# Editing a nanobody against a Bacillus PqqD family protein

A site that combines helices with strands poses a mixed chemical problem. On this PqqD family protein from Bacillus, the helices offer hydrophobic side chains next to acidic ones, while the strands offer tyrosine rings and backbone groups available for hydrogen bonding. A binder has to cover the oily surface without leaving polar groups stranded. All structures and binding effects described here are computed, not measured.

Target sequence: MTKYIRNPFVNSRVINNKFYISNHKQGYELNEVSKEIWVLLKNPTSINDITHYIIEEFDGDKDEISKDIEDFIIQLHSKELVDKV

Starting nanobody: QVQLQESGGGLVQPGGSLRLSCAASGRSISTASGSWFRQAPGKEREFVAVAPPSGLIKFYADSVQGRFTVSRDDAKNTVYLQMNSLKPEDTAVYYCAIAEKISEGSERWYWGQGTQVTVSS

Residues are numbered sequentially along each chain, rather than by an antibody scheme.

The starting nanobody docks through CDR2 and the framework just after it. Its L56 and I57 meet hydrophobic target residues, including F72, while its K58 and Y60 form backbone hydrogen bonds with the target's E29 and G27, as neighbouring strands do. Each step edits the nanobody and is compared with the parent sequence, the best design up to that point.

## Step 1: S54N/L56M

The CDR2 pair S54N/L56M is predicted to strengthen binding. Where S54 only rests against the target's D68, asparagine also hydrogen-bonds to that residue's backbone. M56 keeps leucine's contacts with the target's V33, S34, D68 and F72, along with the backbone hydrogen bond to S34, and extends to I37 and I69.

The longer, more flexible methionine plausibly reaches farther between the helices, although either edit could account for the gain. Both enter the parent sequence.

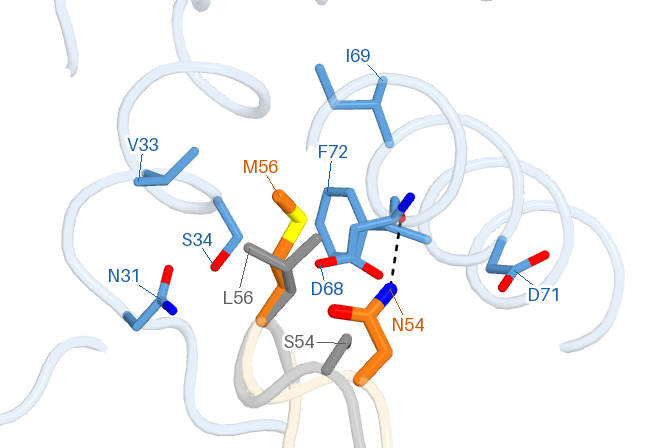
S54N and L56M are shown near target residues including V33, D68, I69 and F72, with old side chains gray, new ones orange and the target's residues blue. These views use one predicted model apiece and draw its polar contacts as dashes; the text counts only contacts that most of the models share.

## Step 2: S106F

With S106F, in CDR3, the design comes out far behind in the prediction. S106 has no stable contact with the target, and the variant cannot be placed with confidence. A large aromatic group might disturb the loop's shape, but the contacts offer no explanation. Serine stays.

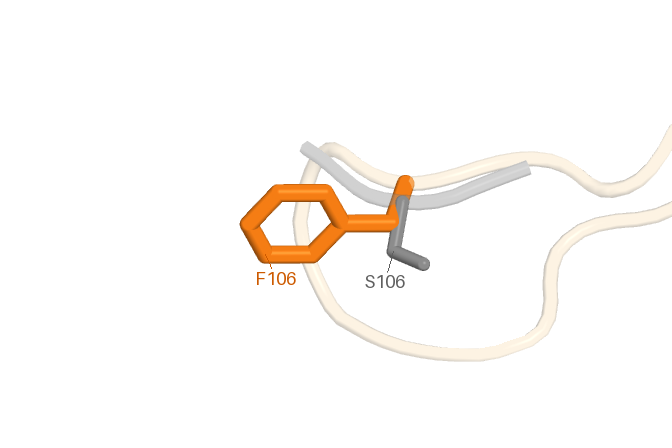
S106F is overlaid on the earlier design's pose, with no target residue near enough to draw.

## Step 3: E104P/S106F

Combining E104P with S106F is predicted to weaken binding greatly. Neither original CDR3 residue touches the target consistently, and the docking is again uncertain. Proline removes a charge and restricts the backbone, but it does not rescue the phenylalanine variant, and its own effect is unknown. Neither edit is kept.

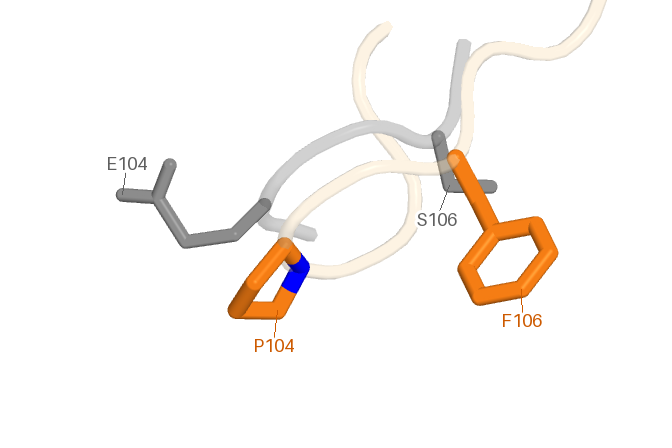
E104P and S106F appear with no target residue within drawing range.

## Step 4: I57L

I57L, in CDR2, comes out behind in the prediction. Isoleucine sits against the target's Y28, L30 and F72; leucine retains both rings but trades L30 for L76. Nearby, the nanobody's K58 gains a salt bridge to the target's E29. However, N54 loses its hydrogen bond to the target's D68, M56 loses I69, and framework G66 loses a backbone hydrogen bond to N16.

Moving a branch along the side chain seems enough to shift how the whole segment sits, so shape probably matters here as well as hydrophobicity. The parent sequence keeps I57.

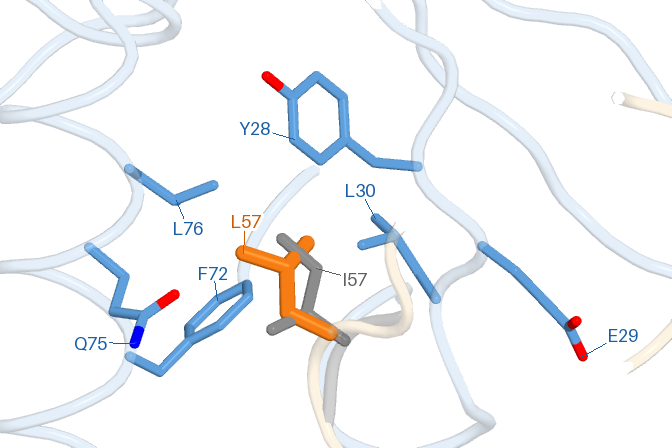
I57L is shown among the target's Y28, L30, F72 and L76.

## Step 5: G55L/F59V

Two CDR2 edits, G55L/F59V, together come out ahead in the prediction. Position 55 makes the same backbone hydrogen bond to the target's N31 as before, with no new contact from the leucine. At 59, phenylalanine lies against the target's Y28 and K79, whereas valine touches Y28 and Q26.

Valine is compact and favors extended backbone, which may suit a position between two strand-pairing residues. This step cannot divide the credit, and both edits are carried forward. In the new parent sequence's model, N54 also hydrogen-bonds to the target's D71, while M56 no longer reaches I37.

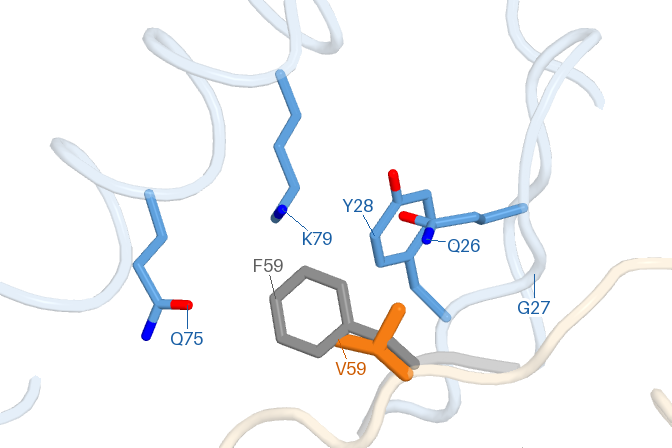
F59V is shown beside the target's Q26, Y28 and K79.

## Step 6: S33L/L55G

The prediction puts S33L/L55G far behind. The nanobody's S33, in CDR1, has no lasting target contact, while L55 bonds to the target's N31 through its backbone. The variant yields no reliable complex to inspect.

Earlier designs dock with glycine at 55, so suspicion falls on the bulkier residue at 33, though it is not tested alone. Both edits are dropped.

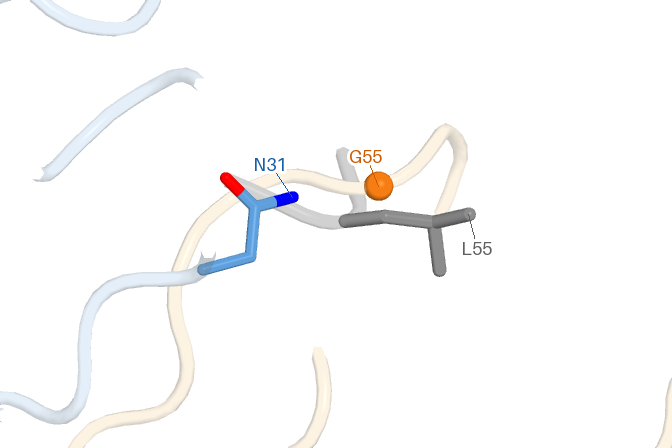
L55G is superimposed on the earlier design's pose next to the target's N31.

## Step 7: K58N/V59Y

A large weakening of binding is predicted for K58N/V59Y. In the parent sequence, K58 pairs its backbone with the target's E29 and also lies against that residue, while V59 meets Q26 and Y28. The variant's placement is too uncertain to assign new contacts.

Asparagine removes a positive charge beside a glutamate, and tyrosine puts a large ring where a small side chain sat. Either could unsettle the strand pairing, and neither is retained.

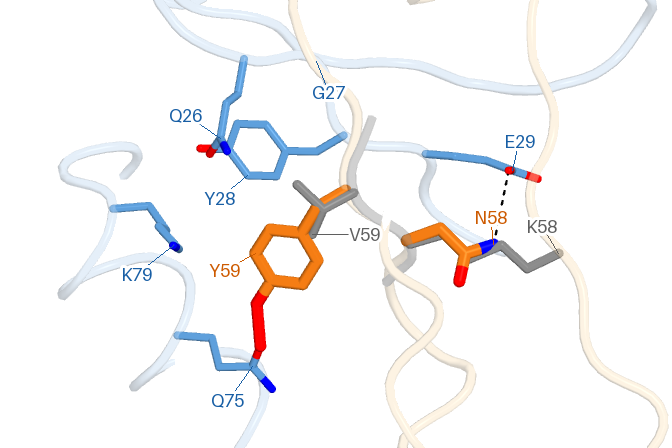
K58N and V59Y are shown with target residues including Q26, Y28, E29 and K79.

## Step 8: N54R/K58R

Placing arginines in CDR2 with N54R/K58R is predicted to weaken binding sharply. Charge alone would make this look attractive, since N54 faces the target's D68 and D71 and K58 faces E29. Yet no dependable pose emerges.

Arginine is much longer than asparagine and may be unable to reproduce its close hydrogen bonds; its tip is also broader than lysine's. The individual effects are unresolved, and the parent sequence is unchanged.

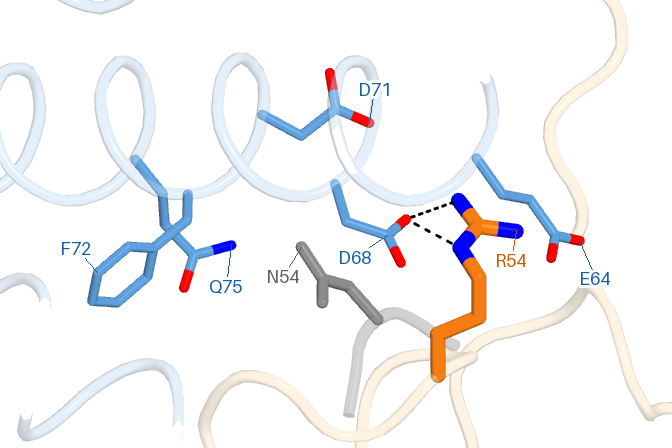
N54R is shown near the target's E64, D68, D71 and F72.

## Step 9: K58R/V59R

K58R/V59R also comes out far behind in the prediction. The original residues contact the target's Q26, Y28 and E29, and the variant has no trustworthy docking. Position 58 keeps its charge, but 59 gains a long cationic side chain that could point toward the target's K79. Crowding or repulsion is possible, though neither is demonstrated. The pair is discarded.

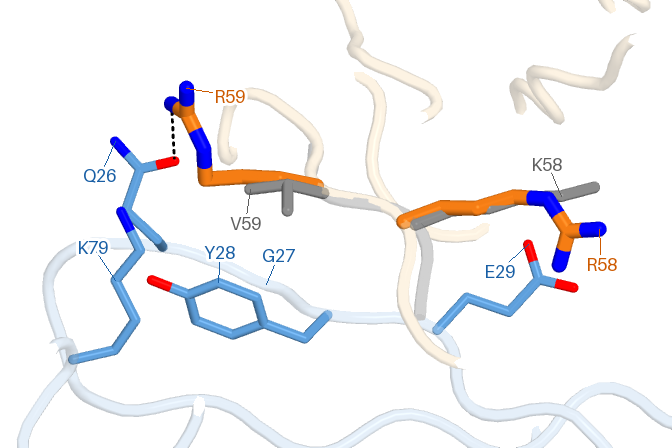
K58R and V59R appear alongside the target's Q26, Y28, E29 and K79.

## Step 10: N54Y/V59R

For N54Y/V59R, the prediction is much weaker binding. Tyrosine replaces the small amide that hydrogen-bonds to the target's D68 and D71, and arginine again replaces the valine beside Q26 and Y28. The model cannot settle on a complex.

K58 is intact here, so a large loss does not require changing it. Bulk at 54, at 59 or at both may be responsible. Neither edit goes forward.

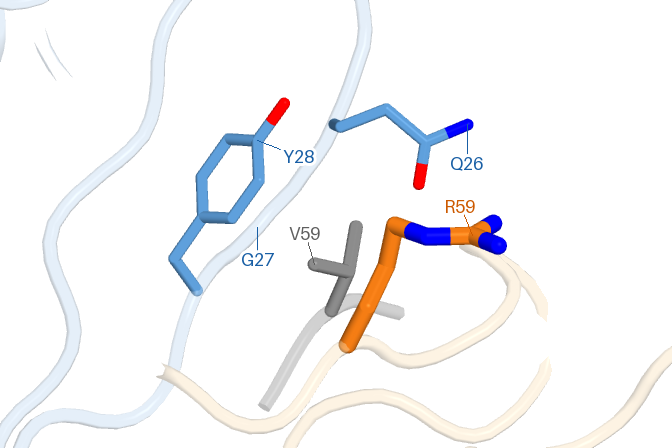
V59R is shown next to the target's Q26, G27 and Y28.

## Step 11: M56L/V59F

Restoring two starting residues with M56L/V59F leaves the design far behind in the prediction. L56 holds the other contacts of methionine but no longer reaches the target's I69. F59 regains the target's K79 and gives up Q26.

The nanobody still docks, so the loss plausibly reflects a poorer fit against both the helices and the strand. The parent sequence retains M56 and V59.

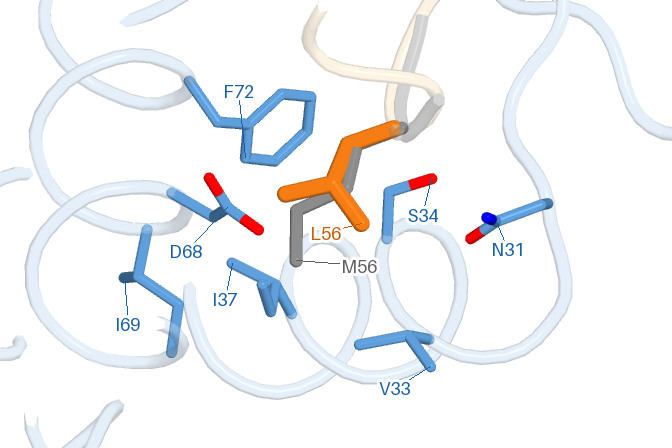
M56L is shown among target residues including V33, S34, I69 and F72.

## Step 12: V59F

On its own, V59F is predicted to weaken binding. Phenylalanine again exchanges the target's Q26 for K79 while staying against Y28. This isolates a preference for valine over phenylalanine at 59, and shows that a larger hydrophobic side chain need not score as a better fit.

The drop is smaller than in step 11, suggesting that M56L adds a cost of its own there. Valine remains.

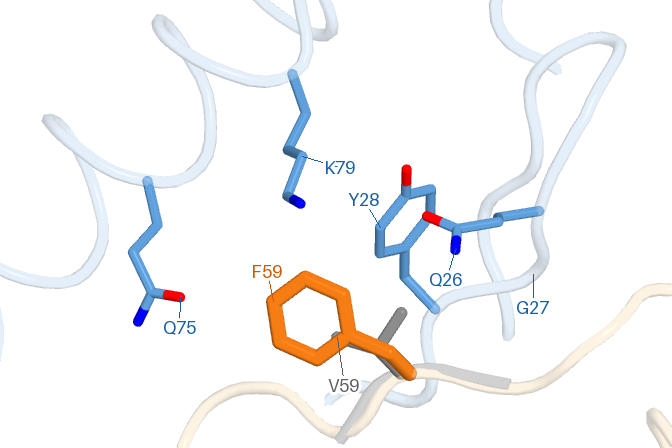
V59F is shown with the target's Q26, Y28 and K79.

## Step 13: L55V/K58Q

The L55V/K58Q variant comes out behind in the prediction. V55 preserves the backbone hydrogen bond to the target's N31. Q58 preserves the backbone pairing with the target's E29 but loses lysine's additional contact with that residue.

Losing this contact and the positive charge is a reasonable explanation, although valine's branching close to the backbone could also strain the loop. Both edits are set aside.

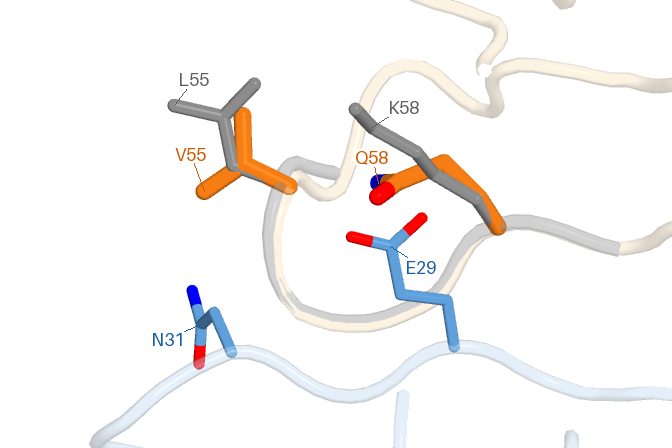
L55V and K58Q are shown near the target's N31 and E29.

## Step 14: N54S/M56L

Reversing the first step with N54S/M56L is predicted to weaken binding. S54 only grazes the target's D68 and lacks asparagine's hydrogen bonds to D68 and D71. L56 once more falls short of the target's I69.

The N54 and M56 combination is thus favored in a second sequence background, probably because these side chains reach partners that the shorter ones miss. It stays in the parent sequence.

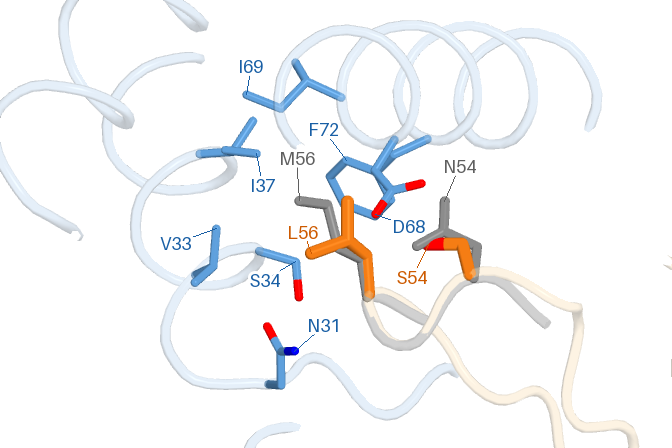
N54S and M56L are shown with target residues including V33, D68, I69 and F72.

## Step 15: L55R

L55R is predicted to strengthen binding. Like leucine, arginine at this CDR2 position makes only the backbone hydrogen bond to the target's N31, so the contacts do not explain the gain.

A side chain with no packing partner may be better off polar, and a positive charge could complement the site's acidic residues at a distance. These are inferences, as no salt bridge from R55 appears. The edit joins the parent sequence.

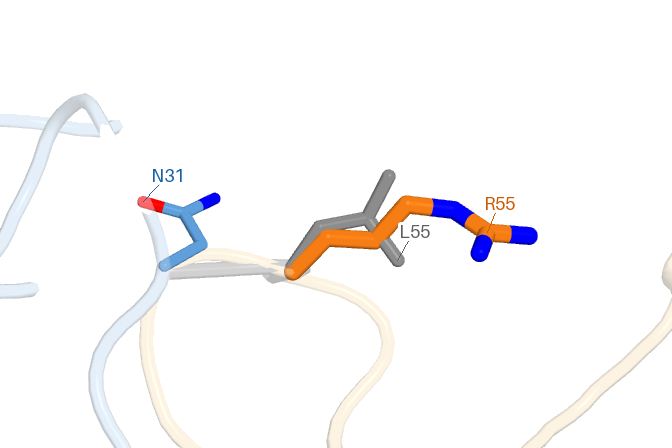
L55R is shown beside the target's N31.

## Step 16: I57Q

With I57Q, the design falls far behind in the prediction. Isoleucine nestles against the target's Y28, L30 and F72, whereas the glutamine variant cannot be docked with any certainty. An amide in this hydrophobic cluster would probably shed water without finding good hydrogen-bonding partners. I57 is kept.

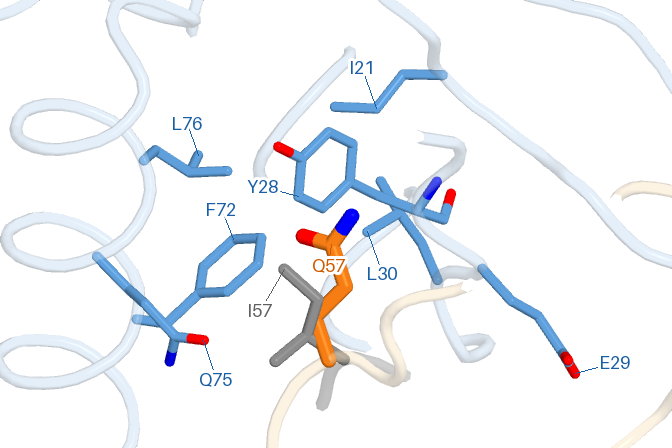
I57Q is laid over the earlier design's pose among target residues including Y28, L30, F72 and L76.

## The resulting design

The best design overall comes from step 15 and carries S54N/G55R/L56M/F59V, all in CDR2. It comes out far ahead of the starting nanobody in the prediction, with moderate confidence in the modelled interface.

Final sequence: QVQLQESGGGLVQPGGSLRLSCAASGRSISTASGSWFRQAPGKEREFVAVAPPNRMIKVYADSVQGRFTVSRDDAKNTVYLQMNSLKPEDTAVYYCAIAEKISEGSERWYWGQGTQVTVSS

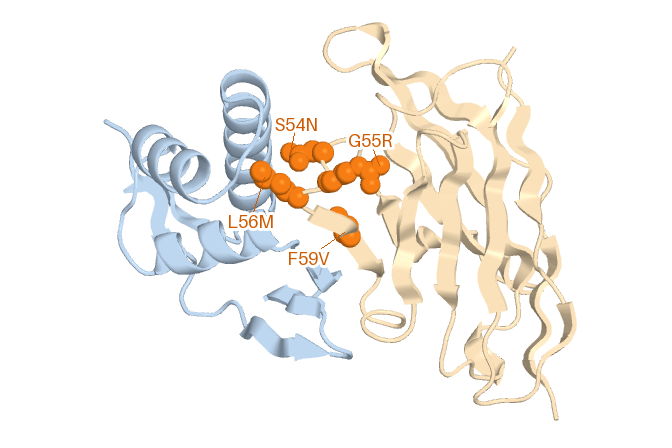
The whole final complex has the target in pale blue and the nanobody in pale orange, with side chains that differ from the start as orange spheres.

## What this target wants from a binder

The predictions favor an interface carried by nanobody positions 54 to 60. Toward the helices, they favor a small amide at 54 to hydrogen-bond with the target's D68 and D71, and a flexible methionine at 56 to reach I69 beside V33 and F72. Position 57 prefers isoleucine against the target's Y28, L30 and F72. Position 55 bonds to the target's N31 through its backbone, and arginine is favored there over leucine.

Along the strand, the predictions favor a compact valine at 59 and retaining lysine at 58 beside the target's E29, though lysine is only ever replaced alongside another edit. Framework Y60 and Q65, never varied, complete the contact around the target's Y20 and G27.

The changes to avoid are glutamine or even leucine at 57, phenylalanine at 59, and phenylalanine at 106 despite its distance from the target. Bulky residues at 33 and 54, and tyrosine or arginine at 59, are also suspect, on the weaker evidence of paired edits.